Target, a secreted bacterial protein: MLVTLVAMLCNGQLCMEKVVTNSEMSGITMTSCAVSAQIGIADWMSKGPYHEWRLQSYKCVAGTYVPKTHA

Starting design, a 94-residue minibinder: GKVVTNTLELPDGTILKAETRGNTEVRFAPGSPPSPALVLVIFLLFLRAQLENPDVSARERRRARRKIRLIERVLRSDASDAEVVKARARIANQ

The predicted pose of the binder on its target:
């Protein structure tokens, strides 16, 4: 089953959703996503352009997910 | 089957959600850092939601109930953050 980890990231008033990983990329399951998402997101953020952004929320969802964008 | 959503709002305003099909969501209160105990609470909600899913096998239900008991024991204890992280990893691997 496809599992997608999505993070809502904010820098000031600018917020956006990003797909952090999914079960095809990293082998996460719904269980491992629920348990490990926080650590996985922190690591992913530290290695990319969002390293100084704030994690506002995250979700683990079944299936593909189209990230919501904000202007 | 119907989707049942379990929602928990913590005193600091953090909102946790878990659905019977396994979807989870955490929305942090402003200024609240992630914590190891919070991760166990969302794991607990996830497991409780699985017990409402008719498609989960009897074997997986037994495993979920065992994990729920272990998590509840940790949350009731005065475990340090380091001890909680260790327990989380151990329980997730069962």
């Amino acid at each position: 089953m496809l599992v997608t980890l999505v993070a809502m990231l904010c820098n000031g008033q600018l917020c956006m959703e990003k797909v952090v990983t999914n079960s095809e990329m990293s082998g996460i399951t719904m269980t491992s996503c629920a348990v490990s998402a926080q650590i996985g997101i922190a690591d992913w953020m530290s290695k990319g352009p969002y390293h100084e952004w704030r994690l506002q929320s995250y979700k683990c969802v079944a299936g593909t997910y189209v990230p919501k964008t904000h202007a | 089957g119907k989707v049942v959503t379990n929602t928990l709002e913590l005193p600091d305003g953090t909102i946790l959600k878990a659905e019977t099909r396994g979807n989870t969501e955490v929305r942090f209160a402003p200024g609240s850092p992630p914590s190891p105990a919070l991760v166990l609470v969302i794991f607990l909600l996830f497991l409780r939601a699985q017990l409402e899913n008719p498609d989960v096998s009897a074997r997986e239900r037994r495993r979920a109930r065992r994990k729920i008991r272990l998590i509840e024991r940790v949350l009731r204890s005065d475990a340090s953050d380091a001890e909680v992280v260790k327990a989380r990893a151990r329980i997730a691997n069962q």

The site combined a strand edge and a helical face. The binder's third strand paired with the target's strand from Leu55 to Ala62, while its first helix lay against target Met30, Thr31, Ala34, Val35 and Gln38. All structures, and all verdicts on binding, came from computation rather than measurement. Each variant was compared with the reference, the best design up to that point.

## Variant 1

P34S, F46K and R88V were predicted to destabilize the complex severely. No reliable pose emerged. Binder Phe46 had covered target Met30, Thr31 and Ala34, a largely nonpolar patch probably ill suited to lysine, but the residues touching target Gln38 and Val35 changed too.

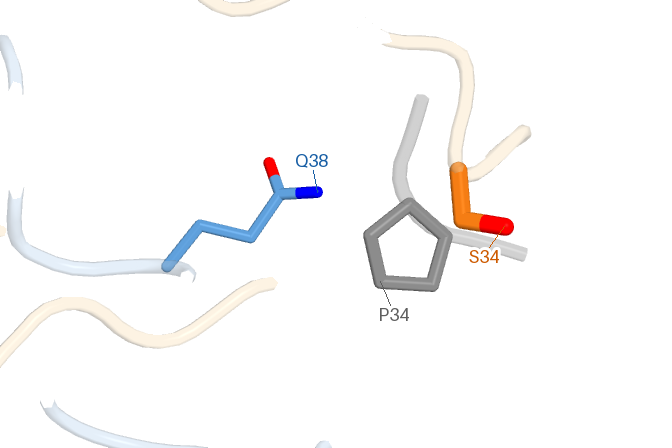
P34S overlaid on the reference pose near target Gln38, with the old side chain gray, the new one orange and target residues blue. Dashes in these pictures mark polar contacts in a single prediction; the text follows the consensus of the predictions, so the two can differ.

## Variant 2

N23W, E25Y and S35H ranked far lower. The binder could not be placed with confidence. Its Asn23 had hydrogen-bonded to the backbone of target Ala62, and its Glu25 had lain against target Lys59. Aromatic replacements may have sacrificed that bond and a helpful charge pairing.

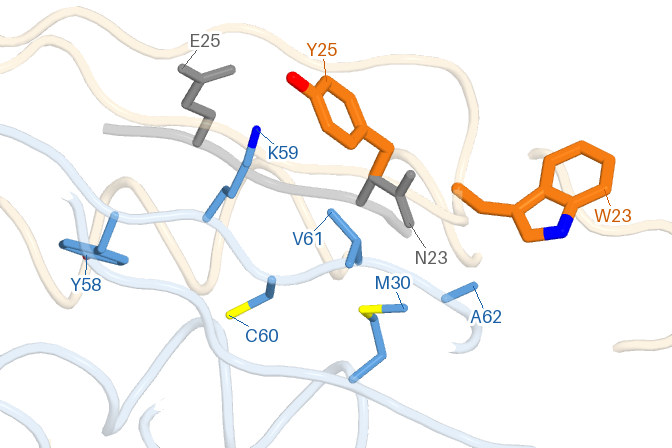
E25Y and N23W overlaid on the reference pose beside target Lys59, Val61 and Ala62.

## Variant 3

With S35I and F46L, the modelled interface deteriorated sharply. The docking became uncertain. Binder Ser35 had only grazed target Gln38, so losing the broad Phe46 ring was the likelier cause.

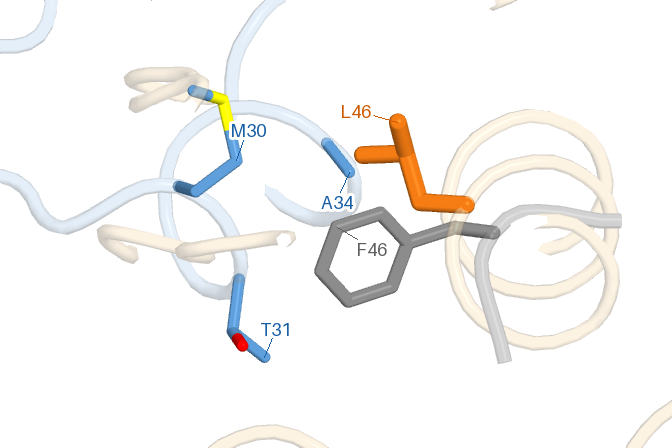
F46L overlaid on the reference pose near target Met30, Thr31 and Ala34.

## Variant 4

The calculation strongly disfavored F43W with R88K. Both original binder residues had rested on target Val35. The substitutions conserved aromatic character and charge, and without a dependable pose the size of the drop went unexplained.

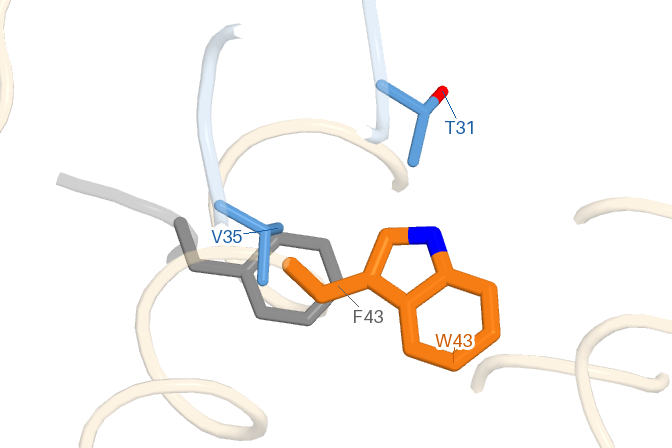
F43W near target Thr31 and Val35.

## Variant 5

F28Y and S35W ranked far below the reference. No convincing pose was found. Binder Phe28 had nestled against target Leu55, Ser57 and Tyr58. Tyrosine added only a hydroxyl, whereas tryptophan may have crowded the loop beside target Gln38.

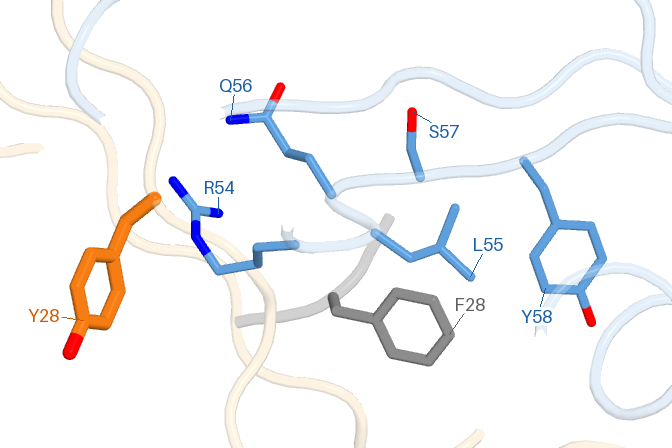
F28Y overlaid on the reference pose near target Leu55, Ser57 and Tyr58.

## Variant 6

E25L, V39Y and F46L were heavily disfavored by the calculation. The binding mode was unresolved. Together they removed the binder's acid beside target Lys59, enlarged its contact with target Val35 and Gln38, and shrank the side chain over target Met30. Any could have contributed.

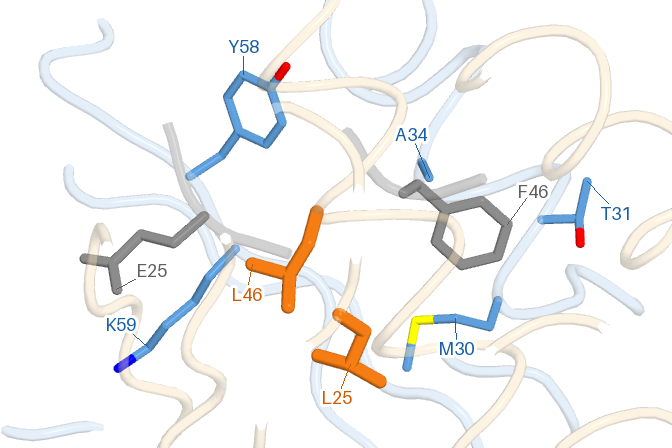
F46L and E25L near target Met30, Thr31, Ala34 and Lys59.

## Variant 7

The modelled interface deteriorated greatly with E25F, P34N and F43I. Again the placement was unreliable. The binder gave up its acid near target Lys59, a rigid proline against Gln38 and a ring against Val35, with no way to apportion the loss.

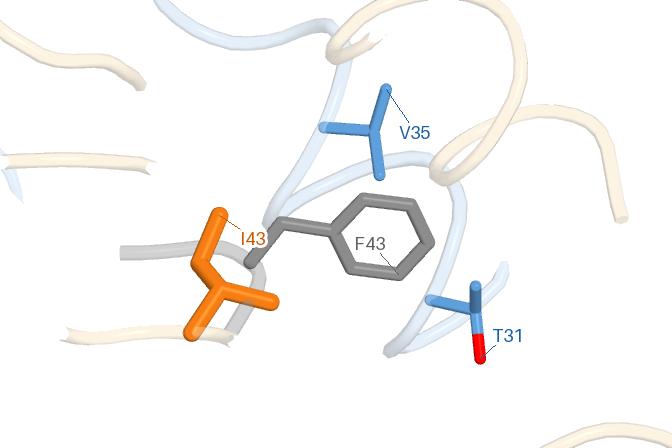
F43I overlaid on the reference pose near target Thr31 and Val35.

## Variant 8

E19D, V41I and F43W were predicted to stabilize the complex greatly, and all three entered the reference. Binder Trp43 leaned on target Val35 as phenylalanine had, while Asp19 and Ile41 made no lasting target contact. A broader ring or better internal packing may have helped, but the contacts did not explain the gain, and variant 4 had also carried F43W.

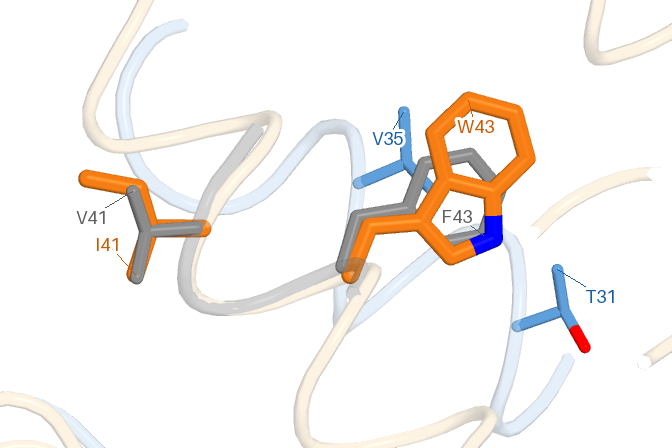
F43W and V41I, with target Thr31 and Val35.

## Variant 9

N23Y, V26R and R27Q ranked much lower. No trustworthy pose remained. All three lay in the binder's pairing strand, where Asn23 had hydrogen-bonded to target Ala62, Val26 had packed against Tyr58, and Arg27 had bonded to Gln56. A long, charged arginine plausibly fitted poorly in valine's place.

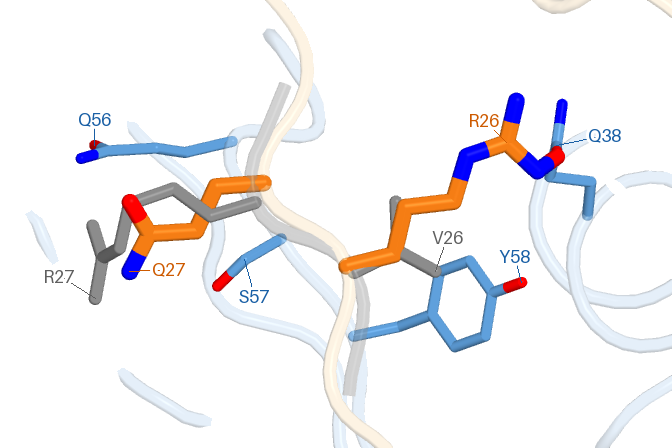
V26R and R27Q near target Gln56, Ser57 and Tyr58.

## Variant 10

V39G, W43F and R61K left the ranking essentially unchanged and were not kept. Binder Gly39 only brushed the target helix, Phe43 touched target Thr31 and Val35, and Lys61 stayed clear. Binder Phe46 lost target Thr31 and Ala34, but the binder's third helix gained contacts with target Ser32, Val35 and Ile39, perhaps compensating. Tryptophan at binder position 43 thus appeared dispensable in this setting.

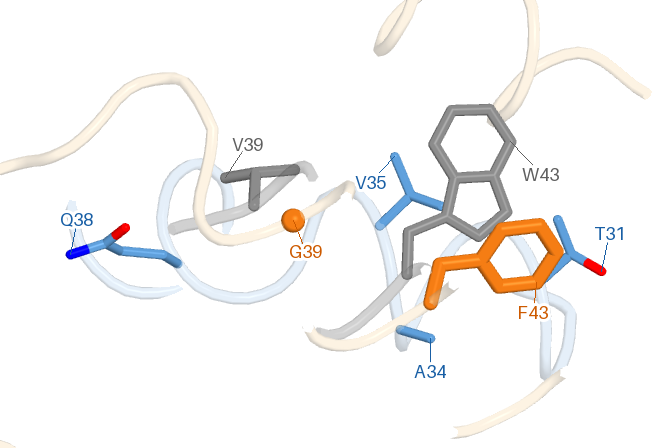
W43F and V39G near target Thr31, Ala34, Val35 and Gln38.

## Variant 11

N23R, I42L and F46L were predicted to destabilize the complex considerably. Binder Arg23 lay on target Val61 without asparagine's bond to Ala62, and binder Arg27 lost its bond to target Gln56. Leu46 scarcely reached the patch that phenylalanine had covered. Closer packing of binder Leu42 on target Ala34 did not make up the difference.

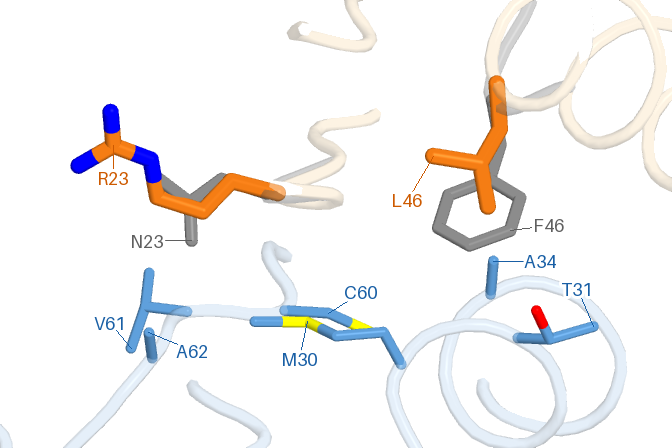
N23R and F46L near target Met30, Thr31, Ala34, Val61 and Ala62.

## Variant 12

N23R, V26A and R88I ranked lower. The hydrogen bonds to target Ala62 and Gln56 disappeared again, and binder Ile88 hardly reached target Val35. Binder Ala26 preserved both backbone pairing and packing with target Tyr58. The drop was milder than in variant 11, possibly because Phe46 remained.

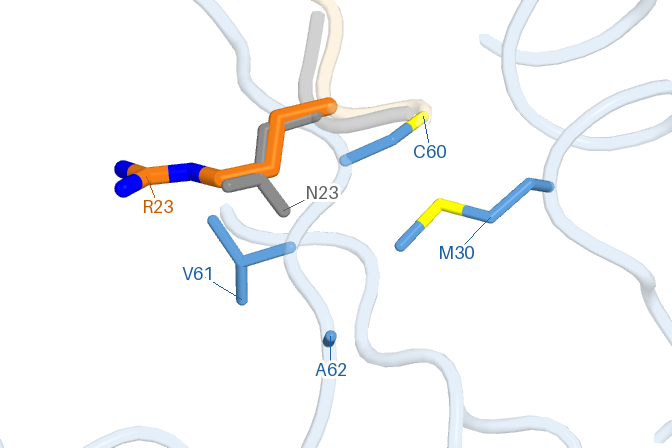
N23R near target Val61 and Ala62.

## Variant 13

The modelled interface improved with V39S and R88K, and both were carried forward. Binder Ser39 exchanged valine's packing on target Val35 for a hydrogen bond to target Gln38, which also bonded to the backbone of binder Ser35. Lys88 kept arginine's packing on target Val35 and added a bond to its backbone. These polar contacts probably explained the gain, though neither mutation was tested alone. F43W and R88K, disfavored in variant 4, now coexisted, suggesting that their surroundings mattered.

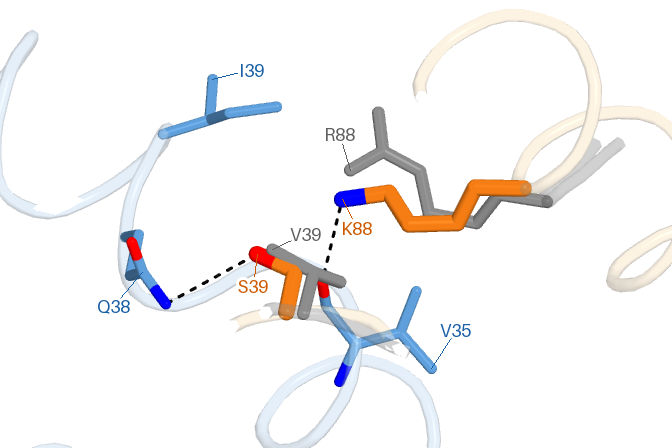
R88K and V39S near target Val35, Gln38 and Ile39.

## Variant 14

The calculation strongly disfavored T24I with F46L. Binder Ile24 retained the backbone bond to target Cys60 and added packing on target Ala34, Tyr58 and Cys60. Of phenylalanine's partners, however, Leu46 held only Met30. New contacts here and elsewhere apparently could not replace the ring.

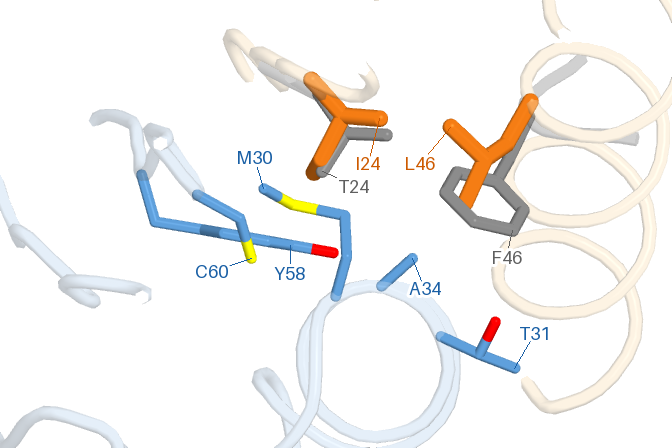
T24I and F46L near target Met30, Thr31, Ala34, Tyr58 and Cys60.

## Variant 15

F28Y and P34L ranked about level with the reference, which stayed in place. Binder Tyr28 kept its contacts with target Leu55, Gln56 and Tyr58, losing Ser57 but hydrogen-bonding to Gln38. Binder Leu34 touched target Gln38 as proline had. This tolerance cast suspicion on S35W in variant 5, although the background differed.

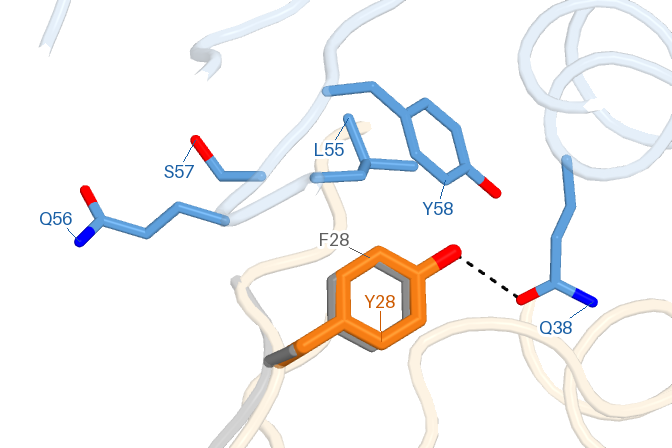
F28Y near target Gln38, Leu55 and Tyr58.

## Variant 16

T5I and L38N made no appreciable predicted difference and were dropped. Binder position 5 remained off the interface, and Asn38 skimmed target Gln38 as leucine had. Binder Phe28 lost contact with target Ser57 at no evident cost.

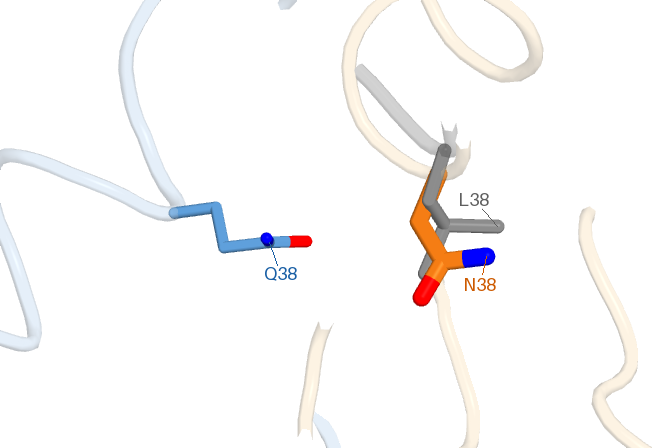
L38N near target Gln38.

## Variant 17

With F46I and K88S, the modelled interface deteriorated badly. Binder Ile46 made only a glancing contact with target Ala34, and Ser88 lost both the packing and the hydrogen bond at target Val35. Both side chains were probably too short for their roles.

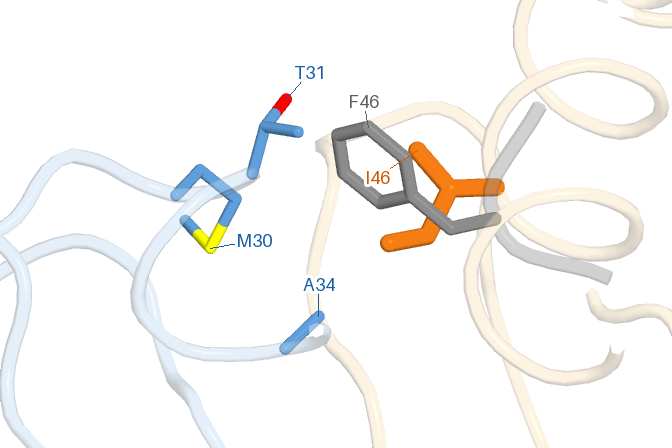
F46I near target Met30, Thr31 and Ala34.

## Variant 18

The calculation was essentially indifferent to K2S and A64I, and neither was retained. These binder positions, in the opening loop and second helix, had no persistent target contact before or after.

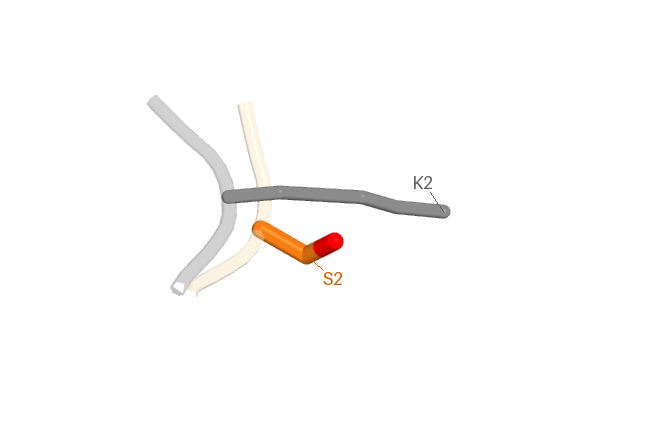
K2S, with no target residue close enough to be drawn.

## Variant 19

T24K, R27L and F46L ranked far lower. The pose could not be established. Binder Thr24 had paired with target Cys60, and Arg27 had lain against target Ser57. Lysine may have suited the nonpolar surroundings poorly, and the Phe46 ring was again missing.

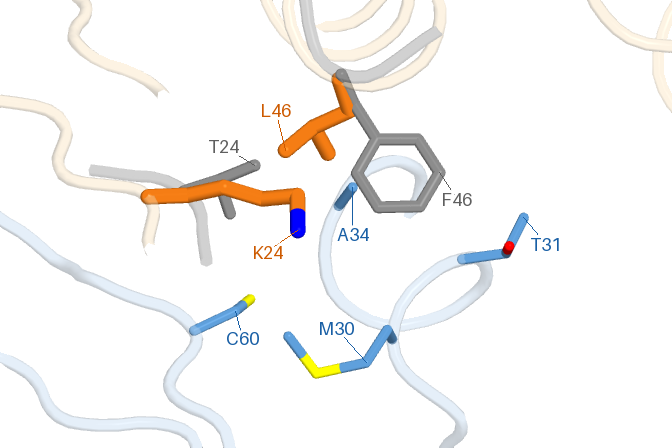
F46L and T24K overlaid on the reference pose near target Met30, Thr31, Ala34 and Cys60.

## The resulting design

Variant 13 was the best overall: GKVVTNTLELPDGTILKADTRGNTEVRFAPGSPPSPALSLIIWLLFLRAQLENPDVSARERRRARRKIRLIERVLRSDASDAEVVKAKARIANQ

It carried E19D, V39S, V41I, F43W and R88K, ranked far above the start and had a confidently modelled interface.

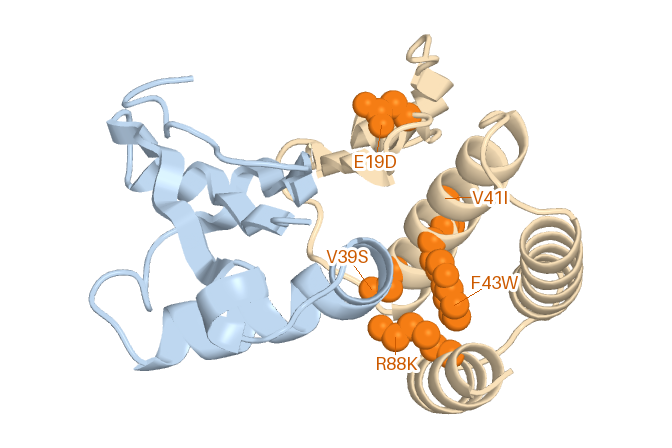
The whole final complex, with the target pale blue, the binder pale orange and the side chains that differ from the start as orange spheres.

## What the target wants

The predictions favored a binder strand paired with the backbone of target Gln56, Tyr58 and Cys60. Along it, the best design held Asn23 bonded to target Ala62, Glu25 beside Lys59, a compact Val26 on Tyr58, and an aromatic residue at position 28 against Leu55, where tyrosine also served. Every variant with a bulkier residue at binder position 23, or without the acid at 25, ranked lower, though each carried other mutations.

Against the target helix, the most consistent preference was for binder Phe46 over Met30, Thr31 and Ala34. Every variant with leucine, isoleucine or lysine there ranked far lower, although none changed that position alone. Target Val35 was best served by an aromatic residue at binder position 43 and a long basic one at 88, with Lys88 and Ser39 together supplying hydrogen bonds to target Val35 and Gln38.

The calculations argued against shortening binder residue 88, enlarging Ser35, loading the pairing strand with large side chains, or giving up the Phe46 ring for contacts elsewhere.